Interviewer: How does a small helical minibinder get a grip on a protein surface that mixes charged, polar and greasy groups, when water competes for every hydrogen bond? The target here is cytidine deaminase from Actinomycetes.

Target sequence: MLEKIERRLVAAAEAVVRSPSTGDAHTVAAAAMDANGDIYSGVNVFHFTGGPCAELVVIGSAAAANAPPLITIVAVGDGDRGVIAPCGRCRQVMLDLHPDVFVIVPTGDGQLAAKPVRELLPFGYVARTGSTAPRVVYFHPRHYDTISSGLKTATVRFQDSVQTGPAVFVFDDGESIRRLDAVVEKVESRRLDHLTEEDAHHEAAARQRRPARRHQNPVPHAGRRGRGRRRYVPADSNIGPRPPTLGRATLQP

Starting binder: MSELAKKIDRLIDIVDARGGDPSSLDDLFVAVRRNPDNPEYAEILDEIAEDYADAGYLDYDEIS

Predicted structure:
Amino acid sequence: MLEKIERRLVAAAEAVVRSPSTGDAHTVAAAAMDANGDIYSGVNVFHFTGGPCAELVVIGSAAAANAPPLITIVAVGDGDRGVIAPCGRCRQVMLDLHPDVFVIVPTGDGQLAAKPVRELLPFGYVARTGSTAPRVVYFHPRHYDTISSGLKTATVRFQDSVQTGPAVFVFDDGESIRRLDAVVEKVESRRLDHLTEEDAHHEAAARQRRPARRHQNPVPHAGRRGRGRRRYVPADSNIGPRPPTLGRATLQP
Amino acid sequence: MSELAKKIDRLIDIVDARGGDPSSLDDLFVAVRRNPDNPEYAEILDEIAEDYADAGYLDYDEIS
Repeated sequence: MLEKIERRLVAAAEAVVRSPSTGDAHTVAAAAMDANGDIYSGVNVFHFTGGPCAELVVIGSAAAANAPPLITIVAVGDGDRGVIAPCGRCRQVMLDLHPDVFVIVPTGDGQLAAKPVRELLPFGYVARTGSTAPRVVYFHPRHYDTISSGLKTATVRFQDSVQTGPAVFVFDDGESIRRLDAVVEKVESRRLDHLTEEDAHHEAAARQRRPARRHQNPVPHAGRRGRGRRRYVPADSNIGPRPPTLGRATLQP
Repeated sequence: MSELAKKIDRLIDIVDARGGDPSSLDDLFVAVRRNPDNPEYAEILDEIAEDYADAGYLDYDEIS
């Protein structure tokens, strides 16, 4: 089921496809939301010489507006076709230019879901030069104050591809989004049962395990999972498990 | 939100209300909300929730 902010994006694309922009040359509309929550819309250009899909028009419009990274995109076809999945070219372009974008697609039985673009083009072509666009890193909205104040400087990610370099932190509560700009300075692959006390402190802001005196409450130490051990879980491969990652970042002024 | 993300958010509120630190649930919530169909996340949730239940911040009936 789509979040409220995602349904708003679908409605924006539906409004465009129903407008006077429809016709034989313009049969699909797209809308995308950037990391500020701003929405860009456009329609395809159908031409036998290979005109752009609606998604590509929207990506170009966002770039012309100097938008921060796109976080969600959707396309809607005319004639009550509803939401349609992107073509292969659009999947490759999105993977290259907005690798963290989610695409709203039909999943069957009349359902819609937002899927990461990486799931829509497995084993996609990787250009040697790569992308230099900032990555998008999502956080639970409750962490905005502790991250913006510098109390939280690290995060542990499960099956997530965190990279060093510029990043945009996004706090999405389903109705609105907020962002912070940052640089991810270090990424380490660690098993959860091997996290140090320092790693847990940076991840949990002020939480740490107390020294070897008896605890006032018999509770597990934060960031170390008390007595339990977690089985490492494979990310997205039929090759053996890989450990979660610990990322550390500095906010940009 | 998916049913799994809603469950995690509920458990965050319970752990927080009982004086626990829900940070591990917060991190899983982010992963599940943005990719809810990954089947491994339900297993990871079961492991994390059992740790909180062992520590007394959740009841075992609450994580079923």

Designer: Its side chains have to repay the cost of displacing that water. All the structures and binding changes here are computed predictions, not measurements. Each trial is compared with the parent, the best design so far. The starting binder has no reliable placement on the target, so its contacts are unknown.

Interviewer: The first trial is D26->E, in the binder's second helix. Is it a stronger or weaker binder than the parent?

Designer: Neither; it is predicted to be about on par, and is not kept. The acid gains reach, but the binder still finds no definite position.

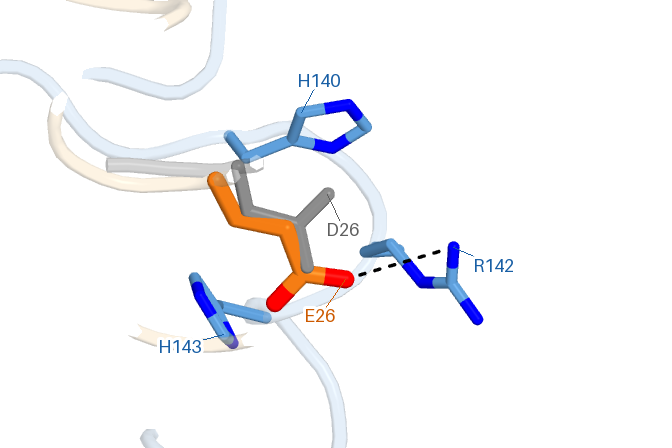
D26->E, with the old side chain gray, the new one orange, and target residues H140, R142 and H143 blue. Throughout, dashed lines are the polar contacts of just the one model drawn; the text counts only contacts that most of the models share.

Interviewer: What verdict would you give S24->D with R33->S, in the same helix?

Designer: Unfavourable; predicted binding goes down. The pair makes an acidic binder more negative, but there are no dependable contacts to explain the loss.

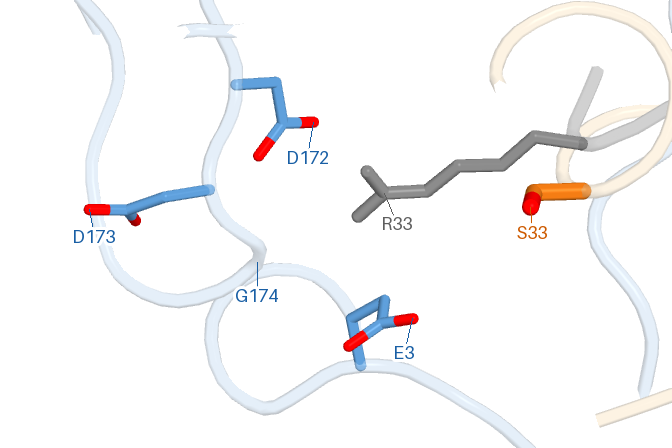
R33->S, with target residues E3, D172, D173 and G174.

Interviewer: What's the effect of A17->E in the first helix with A55->G in the third?

Designer: Neutral, by prediction, so the parent stays. One mutation adds charge and the other backbone flexibility, and the placement remains uncertain.

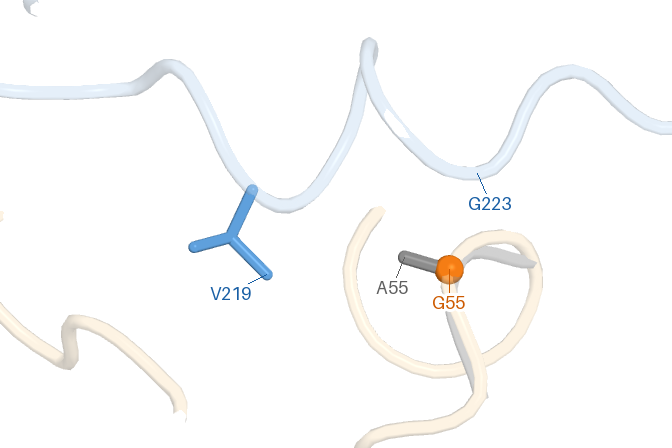
A55->G, with the old binder overlaid on the new pose and target residues V219 and G223.

Interviewer: Would D27->V in the second helix, plus Y41->T and E47->W in the third, help or hurt?

Designer: Hurt, as modelled. Two acids turn hydrophobic and an aromatic ring gives way to a small polar group. Without a credible complex, I can't assign the blame.

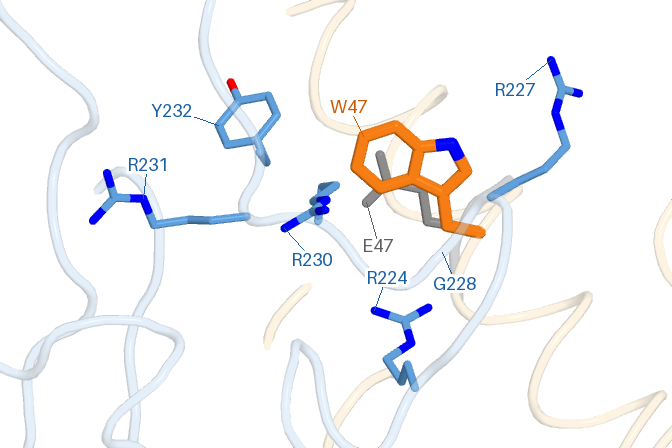
E47->W, with target residues including R224, R227, R230 and Y232.

Interviewer: Does D9->I in the first helix, with Y41->F, make a weaker or stronger partner?

Designer: Weaker, it appears from the prediction. Both mutations remove hydrogen-bonding groups, though whether those groups meet the target is unresolved.

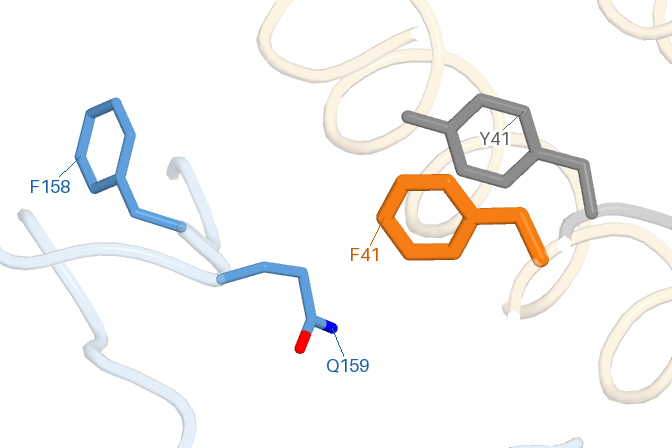
Y41->F, with target residues F158 and Q159.

Interviewer: Take R33->A and R34->K in the second helix, with A55->Y in the third. Stronger or weaker than the parent?

Designer: Weaker, in the model. The binder gives up two guanidinium groups and gains a ring, with no trustworthy interface to show which matters.

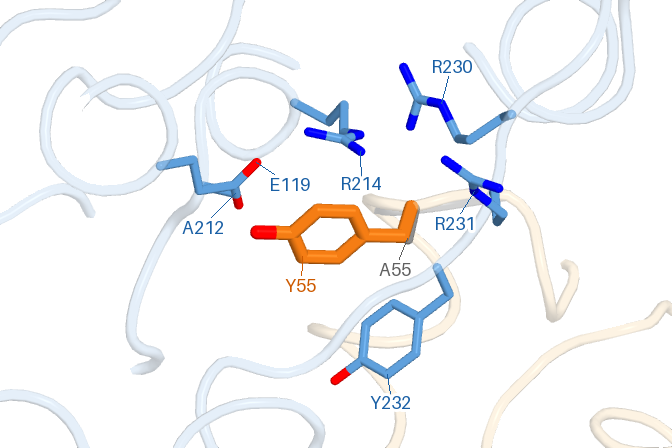
A55->Y, with the old binder overlaid on the new pose and target residues including E119, R214 and Y232.

Interviewer: What's your verdict on P22->E, in the loop before the second helix?

Designer: Unfavourable; computed binding falls. Proline restricts the backbone, so losing it may loosen the loop, but no contacts support that guess.

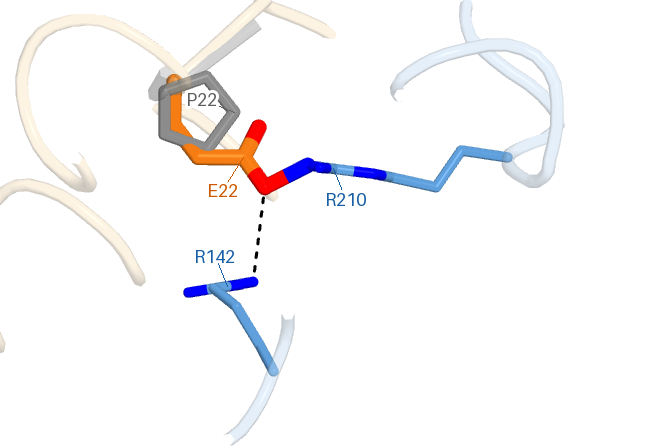
P22->E, with target residues R142 and R210.

Interviewer: And the effect of I48->W, at a third-helix position with no known partner?

Designer: Neutral for predicted binding. The tryptophan does rest against the target's F158 and L195, a reasonable home for a large ring, but the contact brings no clear gain and the mutation is dropped.

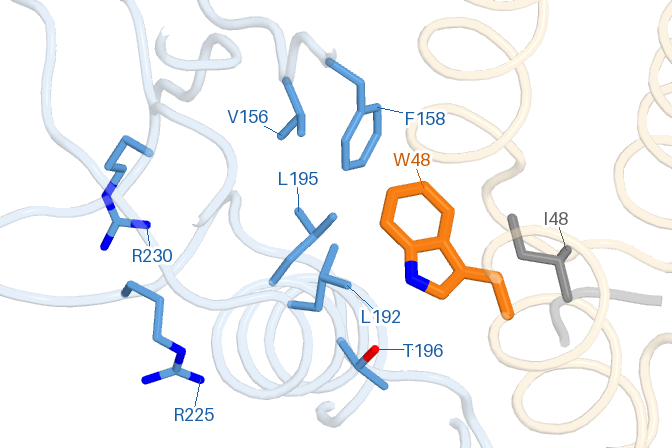
I48->W, with target residues including V156, F158, L192 and L195.

Interviewer: Would D27->L and R33->N, with D37->H in the loop after the second helix, help or hurt?

Designer: They are predicted to hurt. Three charged side chains go at once, and the binder's position is too uncertain to say why that costs it.

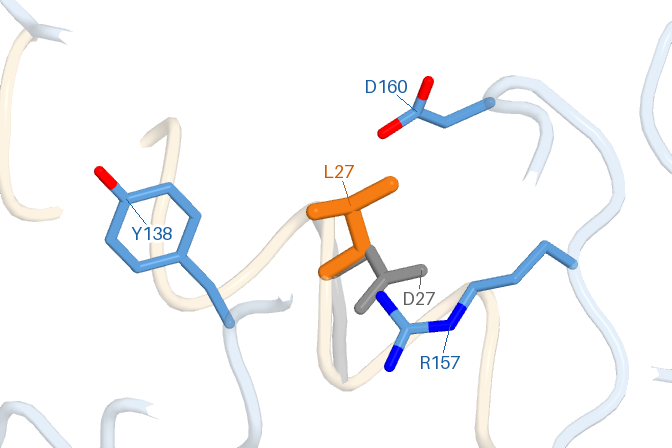
D27->L, with the old binder overlaid on the new pose and target residues Y138, R157 and D160.

Interviewer: Is the D26->I variant a weaker or stronger partner?

Designer: Weaker, the model suggests, again with no settled placement. Since glutamate is tolerated here and isoleucine is worse, the position may prefer an acid or dislike branching near the backbone.

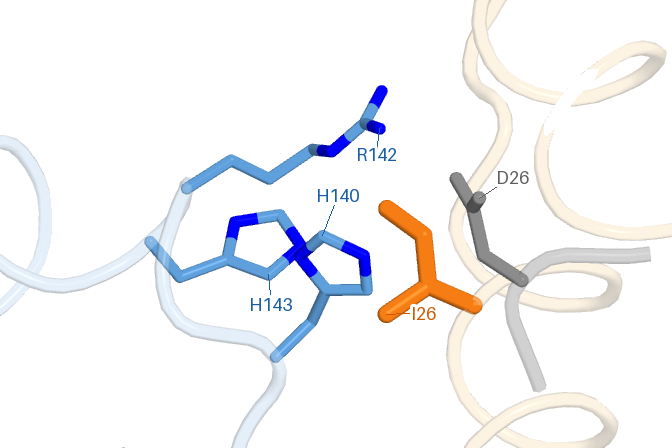
D26->I, with target residues H140, R142 and H143.

Interviewer: How about D27->L and V30->L in the second helix, with D51->P in the third: stronger or weaker?

Designer: Predicted weaker, with no firm contacts to interpret. Proline could disrupt the third helix. Every variant replacing the binder's D27 so far fares worse, too, though none changes it alone.

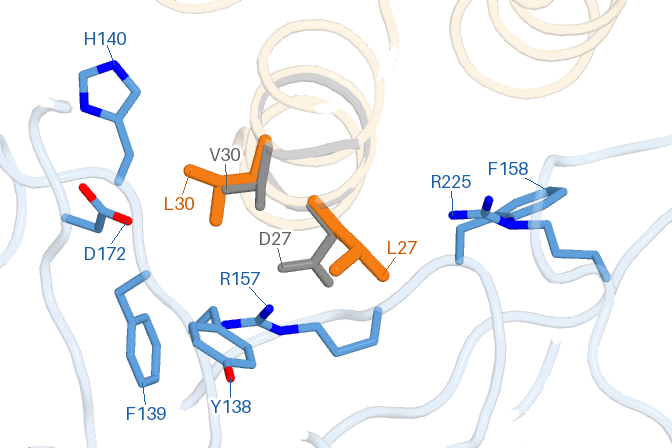
D27->L and V30->L, with the old binder overlaid on the new pose and target residues including Y138, F139, H140 and F158.

Interviewer: The parent is still the starting binder, so the contacts of its F29, in the second helix, are unknown. What verdict for F29->W?

Designer: Favourable; predicted binding goes up, and this becomes the parent. W29 lies against the target's H140 and P141. Histidine and proline both stack well on aromatic faces, and the broader indole probably covers them better than phenylalanine can.

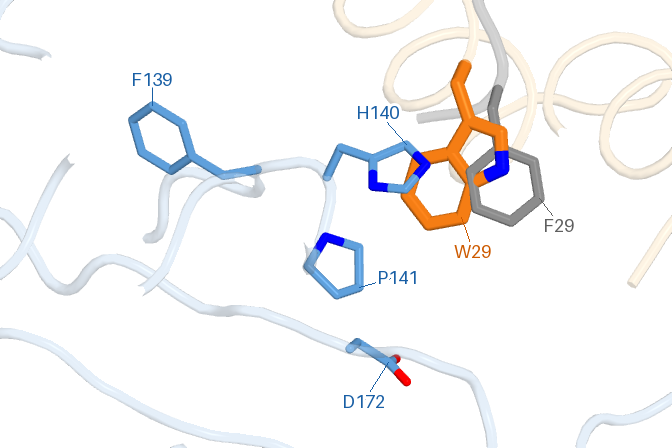
F29->W, with target residues F139, H140, P141 and D172.

Interviewer: Next come S23->D, D26->E and E62->D together. What do the old residues touch?

Designer: S23, at the start of the second helix, only grazes the target's E203 and R210. D26 sits against the target's R142 and H143, with a salt bridge to the arginine and a hydrogen bond to the histidine. E62, in the tail, makes no lasting contact.

Interviewer: Their effect?

Designer: Positive, and the predicted gain is large, so all three carry forward. D23 hydrogen-bonds to the target's H143 and forms a salt bridge with its K152. E26 keeps the aspartate's interactions and also reaches the target's H140, while D62 still has no steady partner.

The binder shifts as well. Its I12 meets H140, and its D27 pairs with K152 and leans on the target's T155. In exchange, D27 leaves the target's F158, and binder Y41 loses a hydrogen bond to target Q159. Acids gathering around R142 and K152 plausibly explain the gain, but no single mutation earns the credit; D26->E alone is neutral in the starting binder.

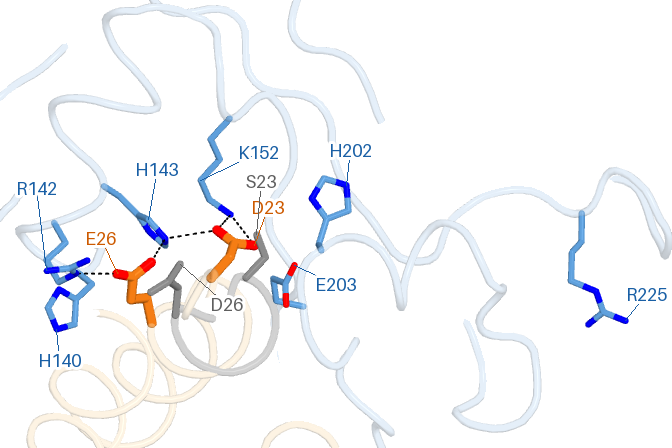
S23->D and D26->E, with target residues including H140, R142, H143 and K152.

Interviewer: The binder's D27 now has that salt bridge to K152, rests on T155, and hydrogen-bonds to both T155 and the target's V156 backbone. Would D27->P help or hurt?

Designer: Hurt, by a large predicted margin, so D27 stays. The variant no longer docks in any convincing way. Proline removes the carboxylate behind those bonds and may also bend the helix; this trial can't separate the two effects.

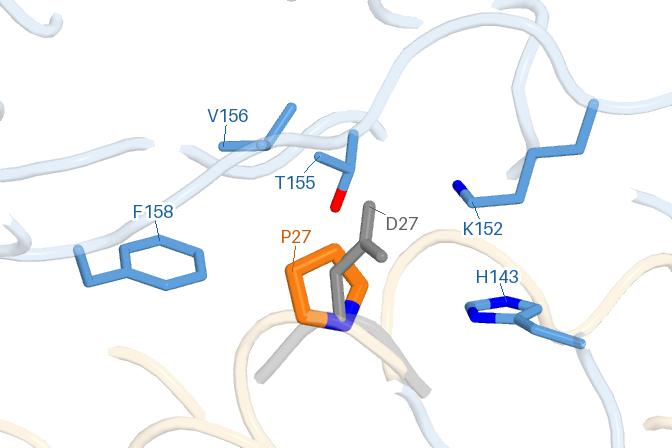
D27->P, overlaid on the parent's pose, with target residues H143, K152, T155, V156 and F158.

Interviewer: What do D9->N and R34->N replace?

Designer: The binder's D9 hydrogen-bonds to the target's H140. Its R34 lies against the target's F102 and P116 and forms a salt bridge with D160 there, but sits near the target's positive R118.

Interviewer: Is that variant a weaker or stronger partner?

Designer: Stronger, it appears in the prediction, and both mutations are kept. N9 retains the bond to H140, and N34 still touches F102. The binder shifts again, so that its D21 pairs with target R207 and its V30 meets H140. Relief of repulsion from R118, along with those new contacts, may outweigh the lost salt bridge, though neither mutation is tested alone.

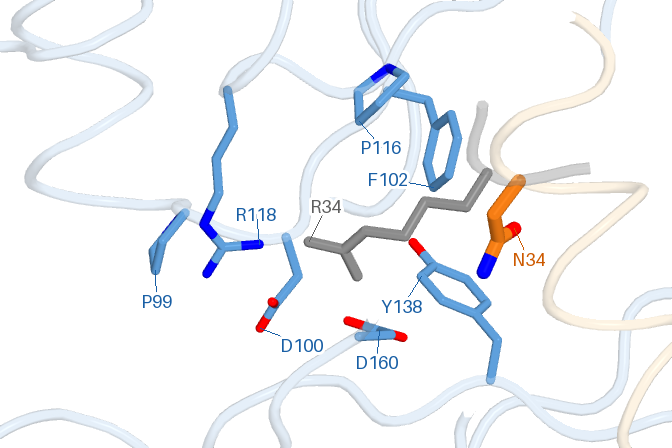
R34->N, with target residues including F102, P116, R118 and D160.

Interviewer: Which design comes out best overall?

Designer: That one, carrying D9->N, S23->D, D26->E, F29->W, R34->N and E62->D. It is predicted to bind far better than the start, with a confidently modelled interface.

Final binder: MSELAKKINRLIDIVDARGGDPDSLEDLWVAVRNNPDNPEYAEILDEIAEDYADAGYLDYDDIS

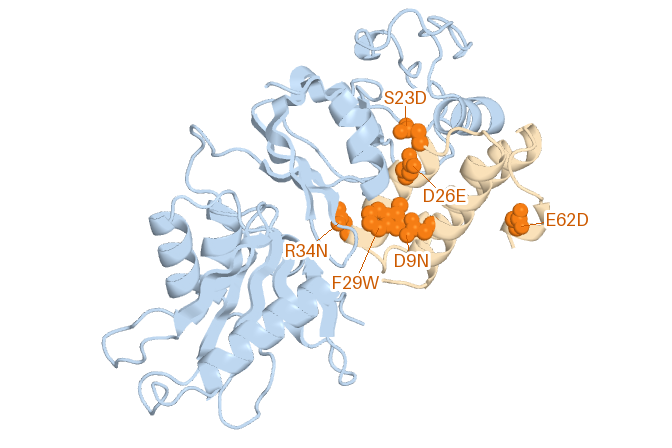
The whole final complex, with the target pale blue, the binder pale orange and side chains that differ from the start as orange spheres.

Interviewer: So what does this target want from a binder?

Designer: The predictions favour a second helix that begins with acids: D23, E26 and D27, facing the target's R142, H143, K152 and T155. Hydrophobic side chains follow, with tryptophan at binder position 29 covering the target's H140 and P141, the only gain traced to a single mutation. Binder V30 lies along target Y138 to H140, while binder L28, A31, Y41 and I44 gather around target F158.

Around that core, the modelled salt bridges join binder D16, D21, R33 and D37 to target R142, R207, D172 and K115, respectively. Neutral asparagines at binder positions 9 and 34 are favoured as a pair.

The predictions argue against proline at binder position 27 above all, and against isoleucine at 26 or glutamate at 22. Replacing the binder's R33 or Y41, or making its position 27 hydrophobic, also looks risky, although that evidence comes only from combined mutations.